Biochemist: A tyrosine stands out from a helix at this site, with hydrophobic side chains beside it and acidic ones farther off. The target is a DUF3558 domain-containing protein from Actinomycetes: MDASASAIASAIKAGVPTSGDIVQITEDNDPNNVIGRPTGYADAATLYDSRVSCDELGAECGASIEIWGDPAAAQARMDYIQEILGSTTVLGTEYDYVRGNAIIRVTGELKPSEAAEYEAAIDGYLGAPTE

The starting design is a 65-residue helical minibinder: MTRQDRKRFLRRMLATFPEADEDKRIRSLDSVLFEIQKFLDDSGDDDPELRELLDVFERFRARLR

Predicted structure:
């Protein structure tokens, strides 16, 4: 898969009416401080959603799209996130979708039906998982 | 603990994983634990959410050597 994080974010935005601005993640603004590192994602973008209040960057603002080095890395990212969030309620929840080397992280503040809008848009652009 | 503090700690924890090098994972996780403890000290010792977070990350740390 050759899609950039901003391209995926743009495709999602076209399918999710409440989504707003897209912000490219750089070494200067990355809330995770991992972009470009050997153990981090190569590319990332934030897609804001008007249904949540946010004053920073990242998945809690709507969605975060992360491009990892290979599909195993993207899947490991998802597995780790869900393990942490499953260990406690203090950190909240999120909906994670892995497609190839991309993970799309959607804020758990959205209802399942609202997150389904994201999943449909992702599938429309990147295809549904595993065939 | 505020919503923003929760997000900071999640981001800090997620930045330490997935680490392929166990020594780097240990150091990164120890750094997060230290930060949580400092935050607890600054907020007083009676923040049950910070105590839960400390316990969770200590359990993750205990899996490593």

Structural biologist: That tyrosine is target Y80. All structures and binding effects here are computed, and none is measured.

Biochemist: Binder L10, in helix 1, rests against target L91. Does L10R leave binding intact?

Structural biologist: Yes, and predicted binding improves, so this becomes the template, the design we build on. R10 touches target L85, hydrogen-bonds to the L91 and T93 backbone, and forms a salt bridge with E94. Arginine probably suits this spot by combining a greasy stem with a charged tip.

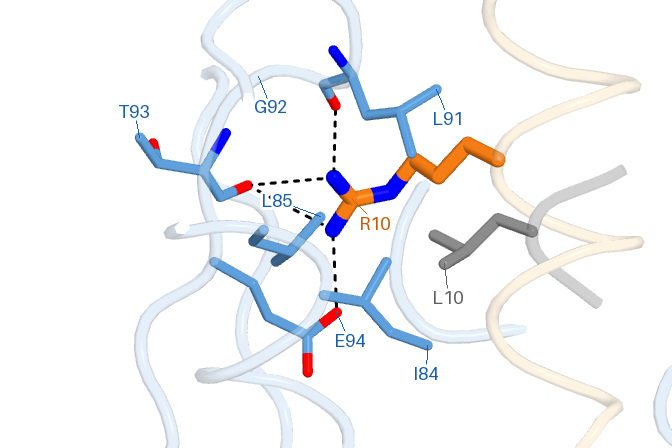
L10R near target L85, L91, T93 and E94, with the old side chain gray, the new one orange and target residues blue. Throughout, dashed lines are the polar contacts of just the one model drawn; the description keeps to bonds found in a majority of the models.

Biochemist: In helix 1, M13 touches target L91 and P18 touches Y80. If the template acquires M13I and P18F, which way does binding move?

Structural biologist: Upward, the predictions say, and both carry forward. I13 meets target I84, while F18 nestles among N32, V34, G40, Y41, W68 and R77, its backbone bonding to T39. Filling that pocket plausibly helps, though neither substitution is tested alone.

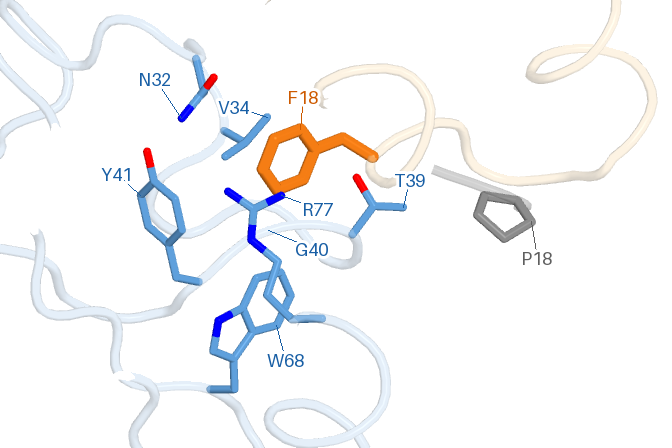
P18F among target N32, V34, W68 and R77, with the old binder laid onto the new pose.

Biochemist: R11 pairs with target E56 and E60, and F57, in helix 3, touches I84, T88 and L91. True or false: R11H with F57H changes binding very little.

Structural biologist: False; predicted binding deteriorates. H11 only grazes target P31 and N32, and H57 has no lasting partner. Lost salt bridges and lost packing could both contribute.

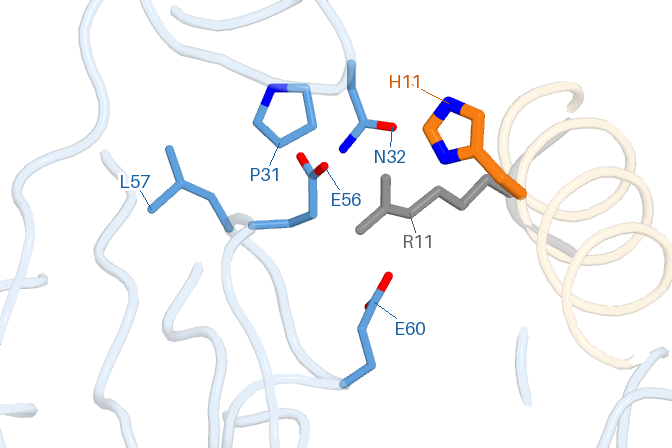
R11H near target P31, N32, E56 and E60.

Biochemist: R10 now contacts target E60, L85 and L91, while T16 hydrogen-bonds to Y80. Does binding survive R10I with T16W?

Structural biologist: It is predicted to suffer badly. I10 keeps only packing against target L91, W16 finds no steady contact, and the binder shifts. Removing polar anchors at both positions may unseat helix 1.

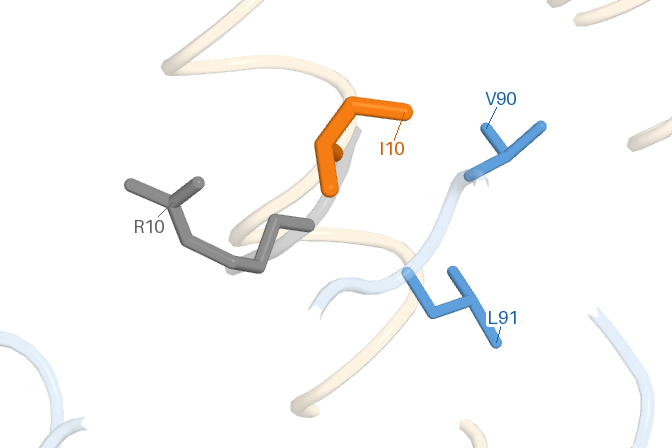
R10I near target V90 and L91, with the old binder laid onto the new pose.

Biochemist: F17, late in helix 1, lies against target W68, A76, R77 and Y80. Where would F17P send binding?

Structural biologist: Far downward, by prediction. Of those partners, proline keeps only Y80, and binder T16 loses its hydrogen bond. The lost aromatic surface probably matters, and proline may also strain the helix.

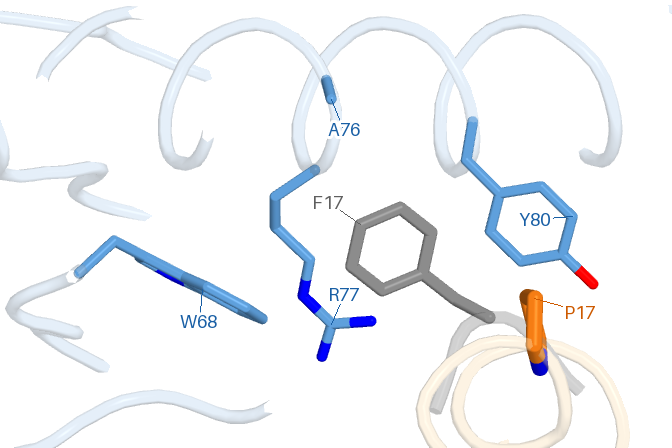
F17P beside target W68, A76, R77 and Y80.

Biochemist: F18 fills the pocket by target W68, and L53, in helix 3, touches V90 and L91. True or false: F18Y with L53I makes little difference.

Structural biologist: False; modelled binding weakens. Y18 adds hydrogen bonds to target E66 and R77, and I53 keeps the same partners. The contacts offer no clear explanation, though burying a hydroxyl can cost more than its bonds repay.

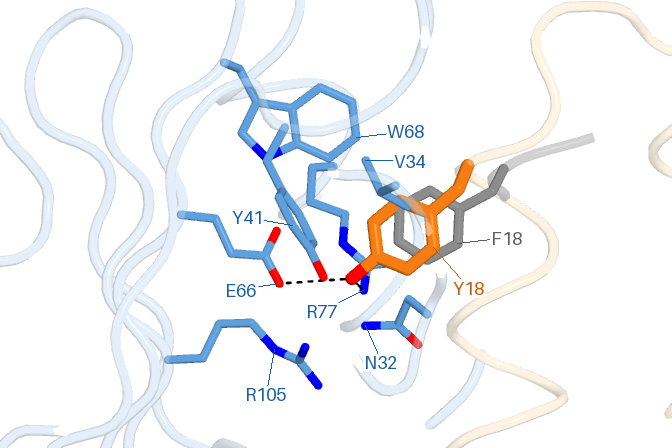
F18Y among target N32, E66, W68 and R77.

Biochemist: A20, in the loop after helix 1, just brushes target T39. Does A20L, together with L53I, preserve binding?

Structural biologist: No, predicted binding is impaired. L20 settles against target T39, and I53 still meets V90 and L91. Both L53I designs fare worse, so branching near the backbone may fit poorly, but that substitution is never isolated.

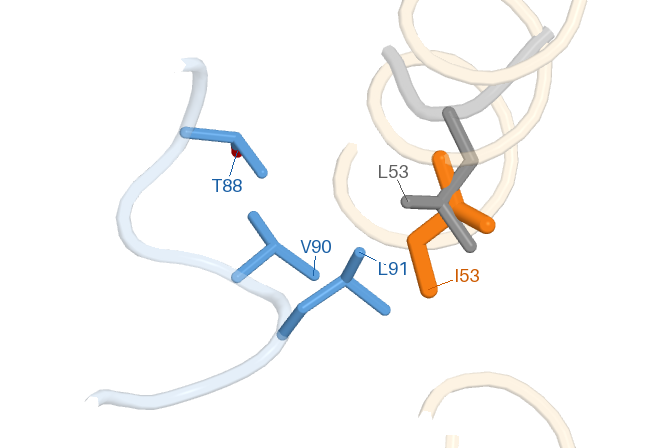
L53I beside target T88, V90 and L91.

Biochemist: I13 touches target I84, and V56, in helix 3, touches S87. Suppose the template takes I13W and V56L: which way does binding go?

Structural biologist: Downward, in the predictions. W13 adds contact with target L91, and L56 with T88. The larger side chains may crowd an already snug seam.

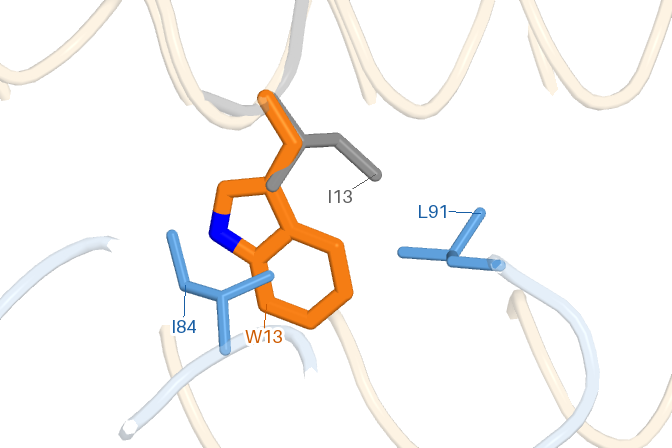
I13W beside target I84 and L91.

Biochemist: R25, in helix 2, skims target Y80, while E52, in helix 3, hydrogen-bonds to T88 and touches V90. True or false: R25K with E52S hardly matters.

Structural biologist: False; computed binding declines. K25 holds no stable contact, and S52 scarcely reaches target T88 and V90, perhaps loosening that end of helix 3.

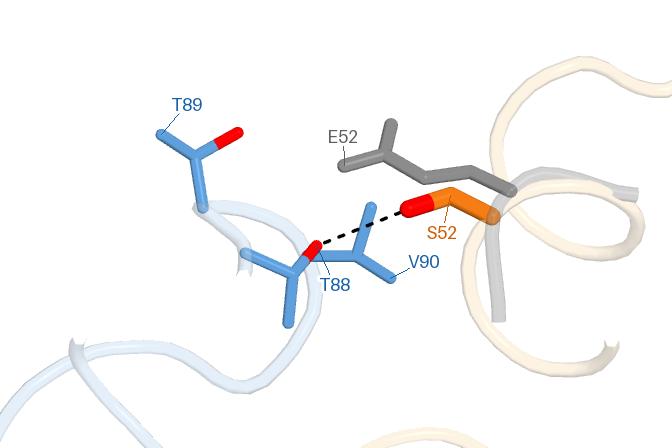
E52S near target T88, T89 and V90.

Biochemist: Neither A15, in helix 1, nor V32, in helix 2, steadily touches the target. Do A15N and V32L leave binding intact?

Structural biologist: Yes, and they are predicted to improve it, so both join the template. N15 rests on target N32 and hydrogen-bonds to it, while L32 stays off the interface. The amide pairing is the visible gain, but L32 could help indirectly.

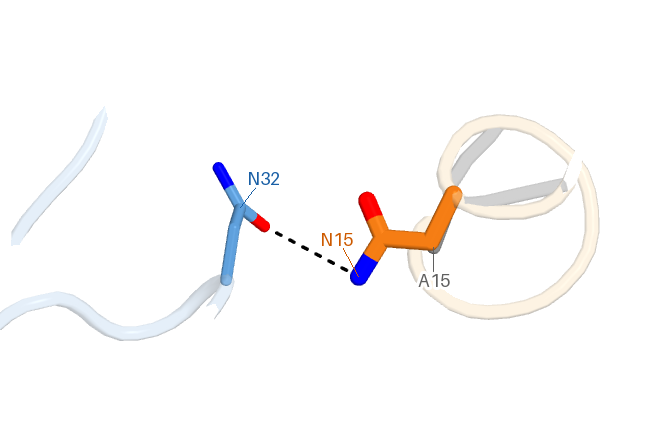
A15N beside target N32.

Biochemist: F18 occupies its pocket and R25 skims target Y80. In helix 3, F60 covers target E83, I84 and S87, and R63 pairs with E83. Where would F18L, R25K, F60Q and R63K take binding?

Structural biologist: Steeply downward, as modelled. L18 keeps just target W68 and the backbone bond to T39, Q60 keeps only I84, and K25 has no steady partner. K63 preserves the salt bridge, so losing the rings seems the likelier cause.

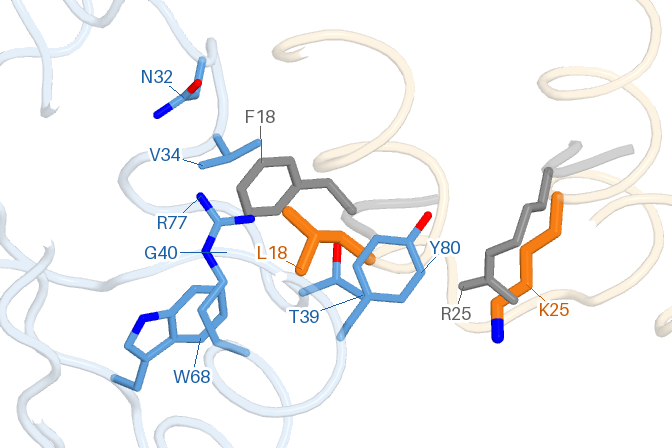
F18L and R25K with target T39, W68, R77 and Y80.

Biochemist: R10 engages target L85, L91, T93 and E94, though it lies near the positive R105. True or false: R10E, with F60M replacing the ring over target I84, changes little.

Structural biologist: False; predicted binding falls. E10 still touches target L85 but faces the like charge of E94, and M60 keeps only I84. Repulsion and thinner packing are both plausible causes.

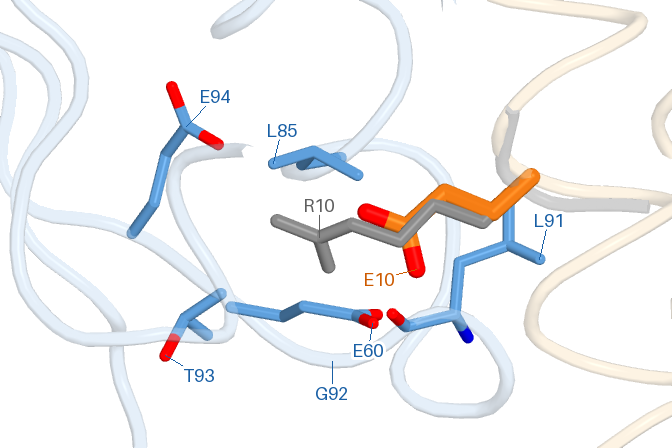
R10E near target E60, L85, L91 and E94.

Biochemist: F17 spans target W68, A76, R77 and Y80, and F60 spans E83, I84 and S87. Does binding withstand F17P with F60Q?

Structural biologist: No, it is expected to weaken. P17 retains only target Y80 and Q60 only I84, probably leaving the target helix less well covered.

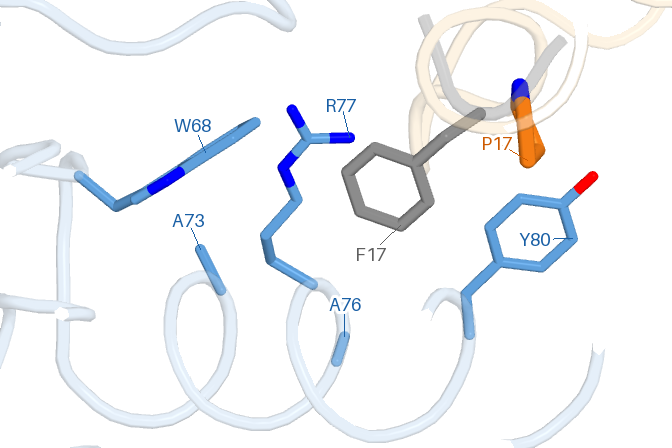
F17P near target W68, A73, A76, R77 and Y80.

Biochemist: I13 leans on target I84, a turn from F17 and its patch around Y80. If I13V and F17A come in, where does binding head?

Structural biologist: Sharply downward, by prediction. V13 still reaches target I84, but A17 touches only Y80, again suggesting that the ring matters in this template.

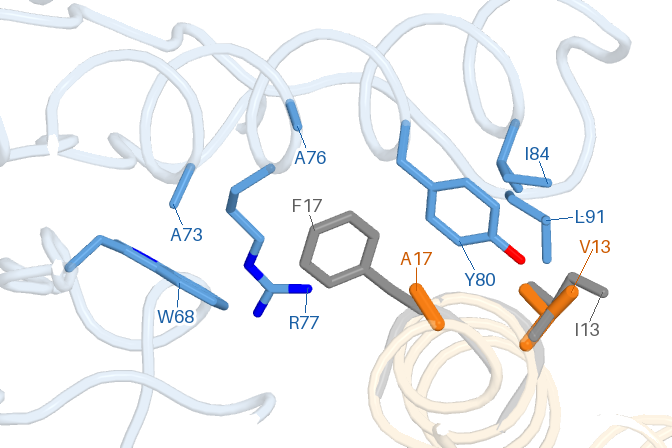
F17A and I13V with target W68, R77, Y80 and I84.

Biochemist: F57 now touches only target L91. True or false: F57M changes binding very little.

Structural biologist: True, in the predictions, and the template stays as it is. M57 makes no persistent target contact, while binder R10 picks up packing on L91, which may compensate.

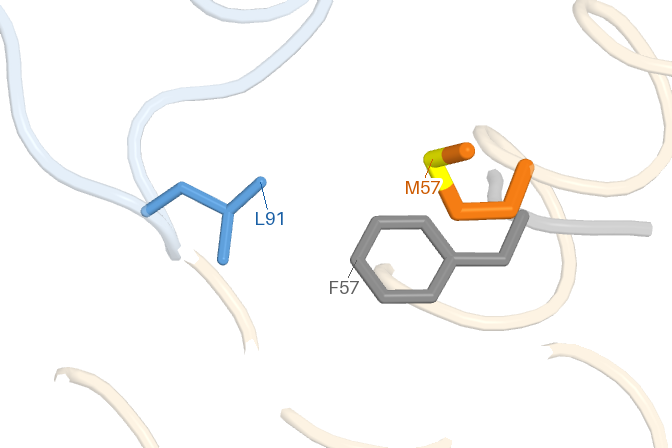
F57M beside target L91.

Biochemist: Does F60Q alone, replacing the ring over target E83, I84 and S87, leave binding intact?

Structural biologist: No, it impairs predicted binding. Q60 touches only target I84, and a flexible polar side chain probably covers this surface less well.

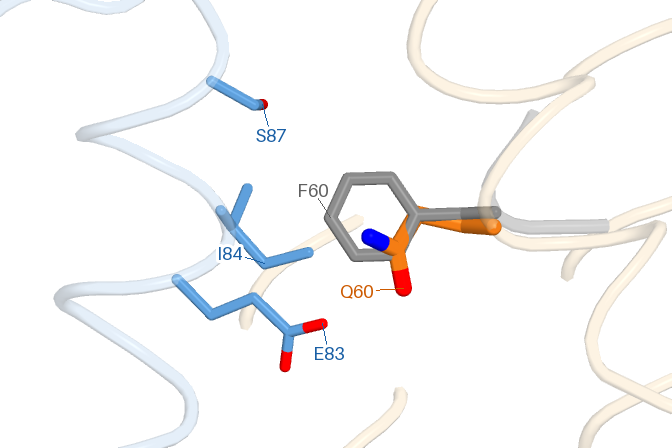
F60Q beside target E83, I84 and S87.

Biochemist: R8, in helix 1, has no regular target partner. E52 contacts target T88 and V90, and F17 and F60 lie along the target helix. Which way would R8D, F17P, E52S and F60Q together move binding?

Structural biologist: Upward, the predictions say, and all are kept. D8 stays off the interface, S52 hydrogen-bonds to target T88, P17 touches Y80 and Q60 touches I84. Binder I13 and L14 gain backbone hydrogen bonds to target Y80 and R77, while R10 regains packing on L91 and loses its E94 salt bridge.

The contacts don't explain the reversal, since those backbone bonds also appear with just F17P and F60Q. R8D might alter the binder's internal electrostatics, but it is never tested alone, so the credit belongs to the combination.

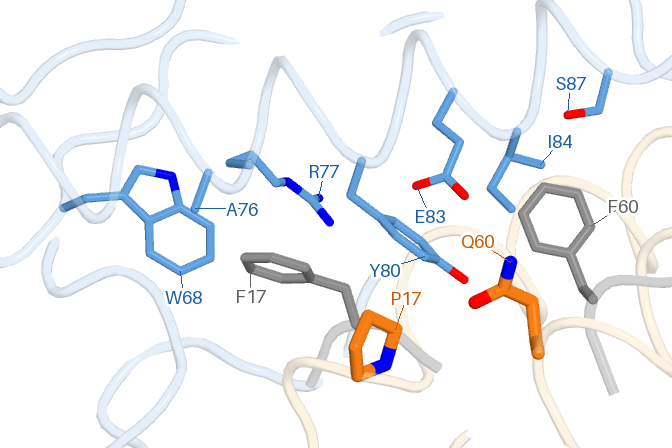
F17P and F60Q with target W68, R77, Y80, E83 and I84.

Biochemist: Which design comes out best overall?

Structural biologist: That one, which is predicted to bind far better than the start. It carries R8D, L10R, M13I, A15N, F17P, P18F, V32L, E52S and F60Q: MTRQDRKDFRRRILNTPFEADEDKRIRSLDSLLFEIQKFLDDSGDDDPELRSLLDVFERQRARLR

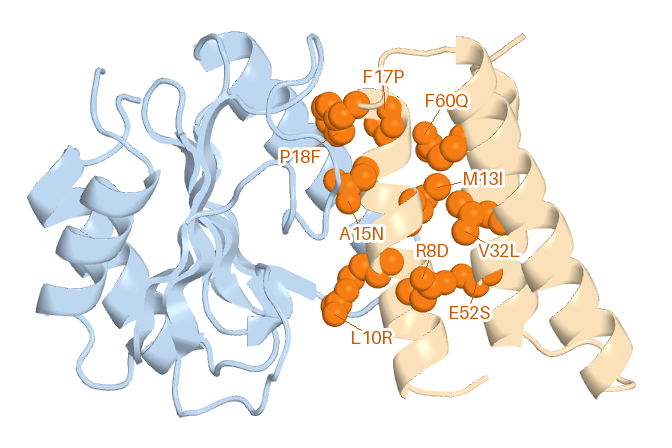
The final complex, with the target pale blue, the binder pale orange and side chains that differ from the start as orange spheres.

Biochemist: So what does this target want from a binder?

Structural biologist: In helix 1, the predictions favor arginine at 10, reaching the target's L91 backbone and nearby acids, and phenylalanine at 18, against W68 and R77. The better designs also have medium-sized hydrophobic residues at 13 and 14 against target I84, asparagine at 15 for N32, and arginine at 11. In helix 3, they keep L53 and V56 along the stretch from target I84 to L91, and a positive charge at 63 for E83.

The predictions disfavor designs with isoleucine or glutamate at 10, leucine or tyrosine at 18, isoleucine at 53, or extra bulk at 13 and 56, though each comes with other substitutions. They also favor keeping the rings at 17 and 60, except when proline and glutamine arrive together with D8 and S52.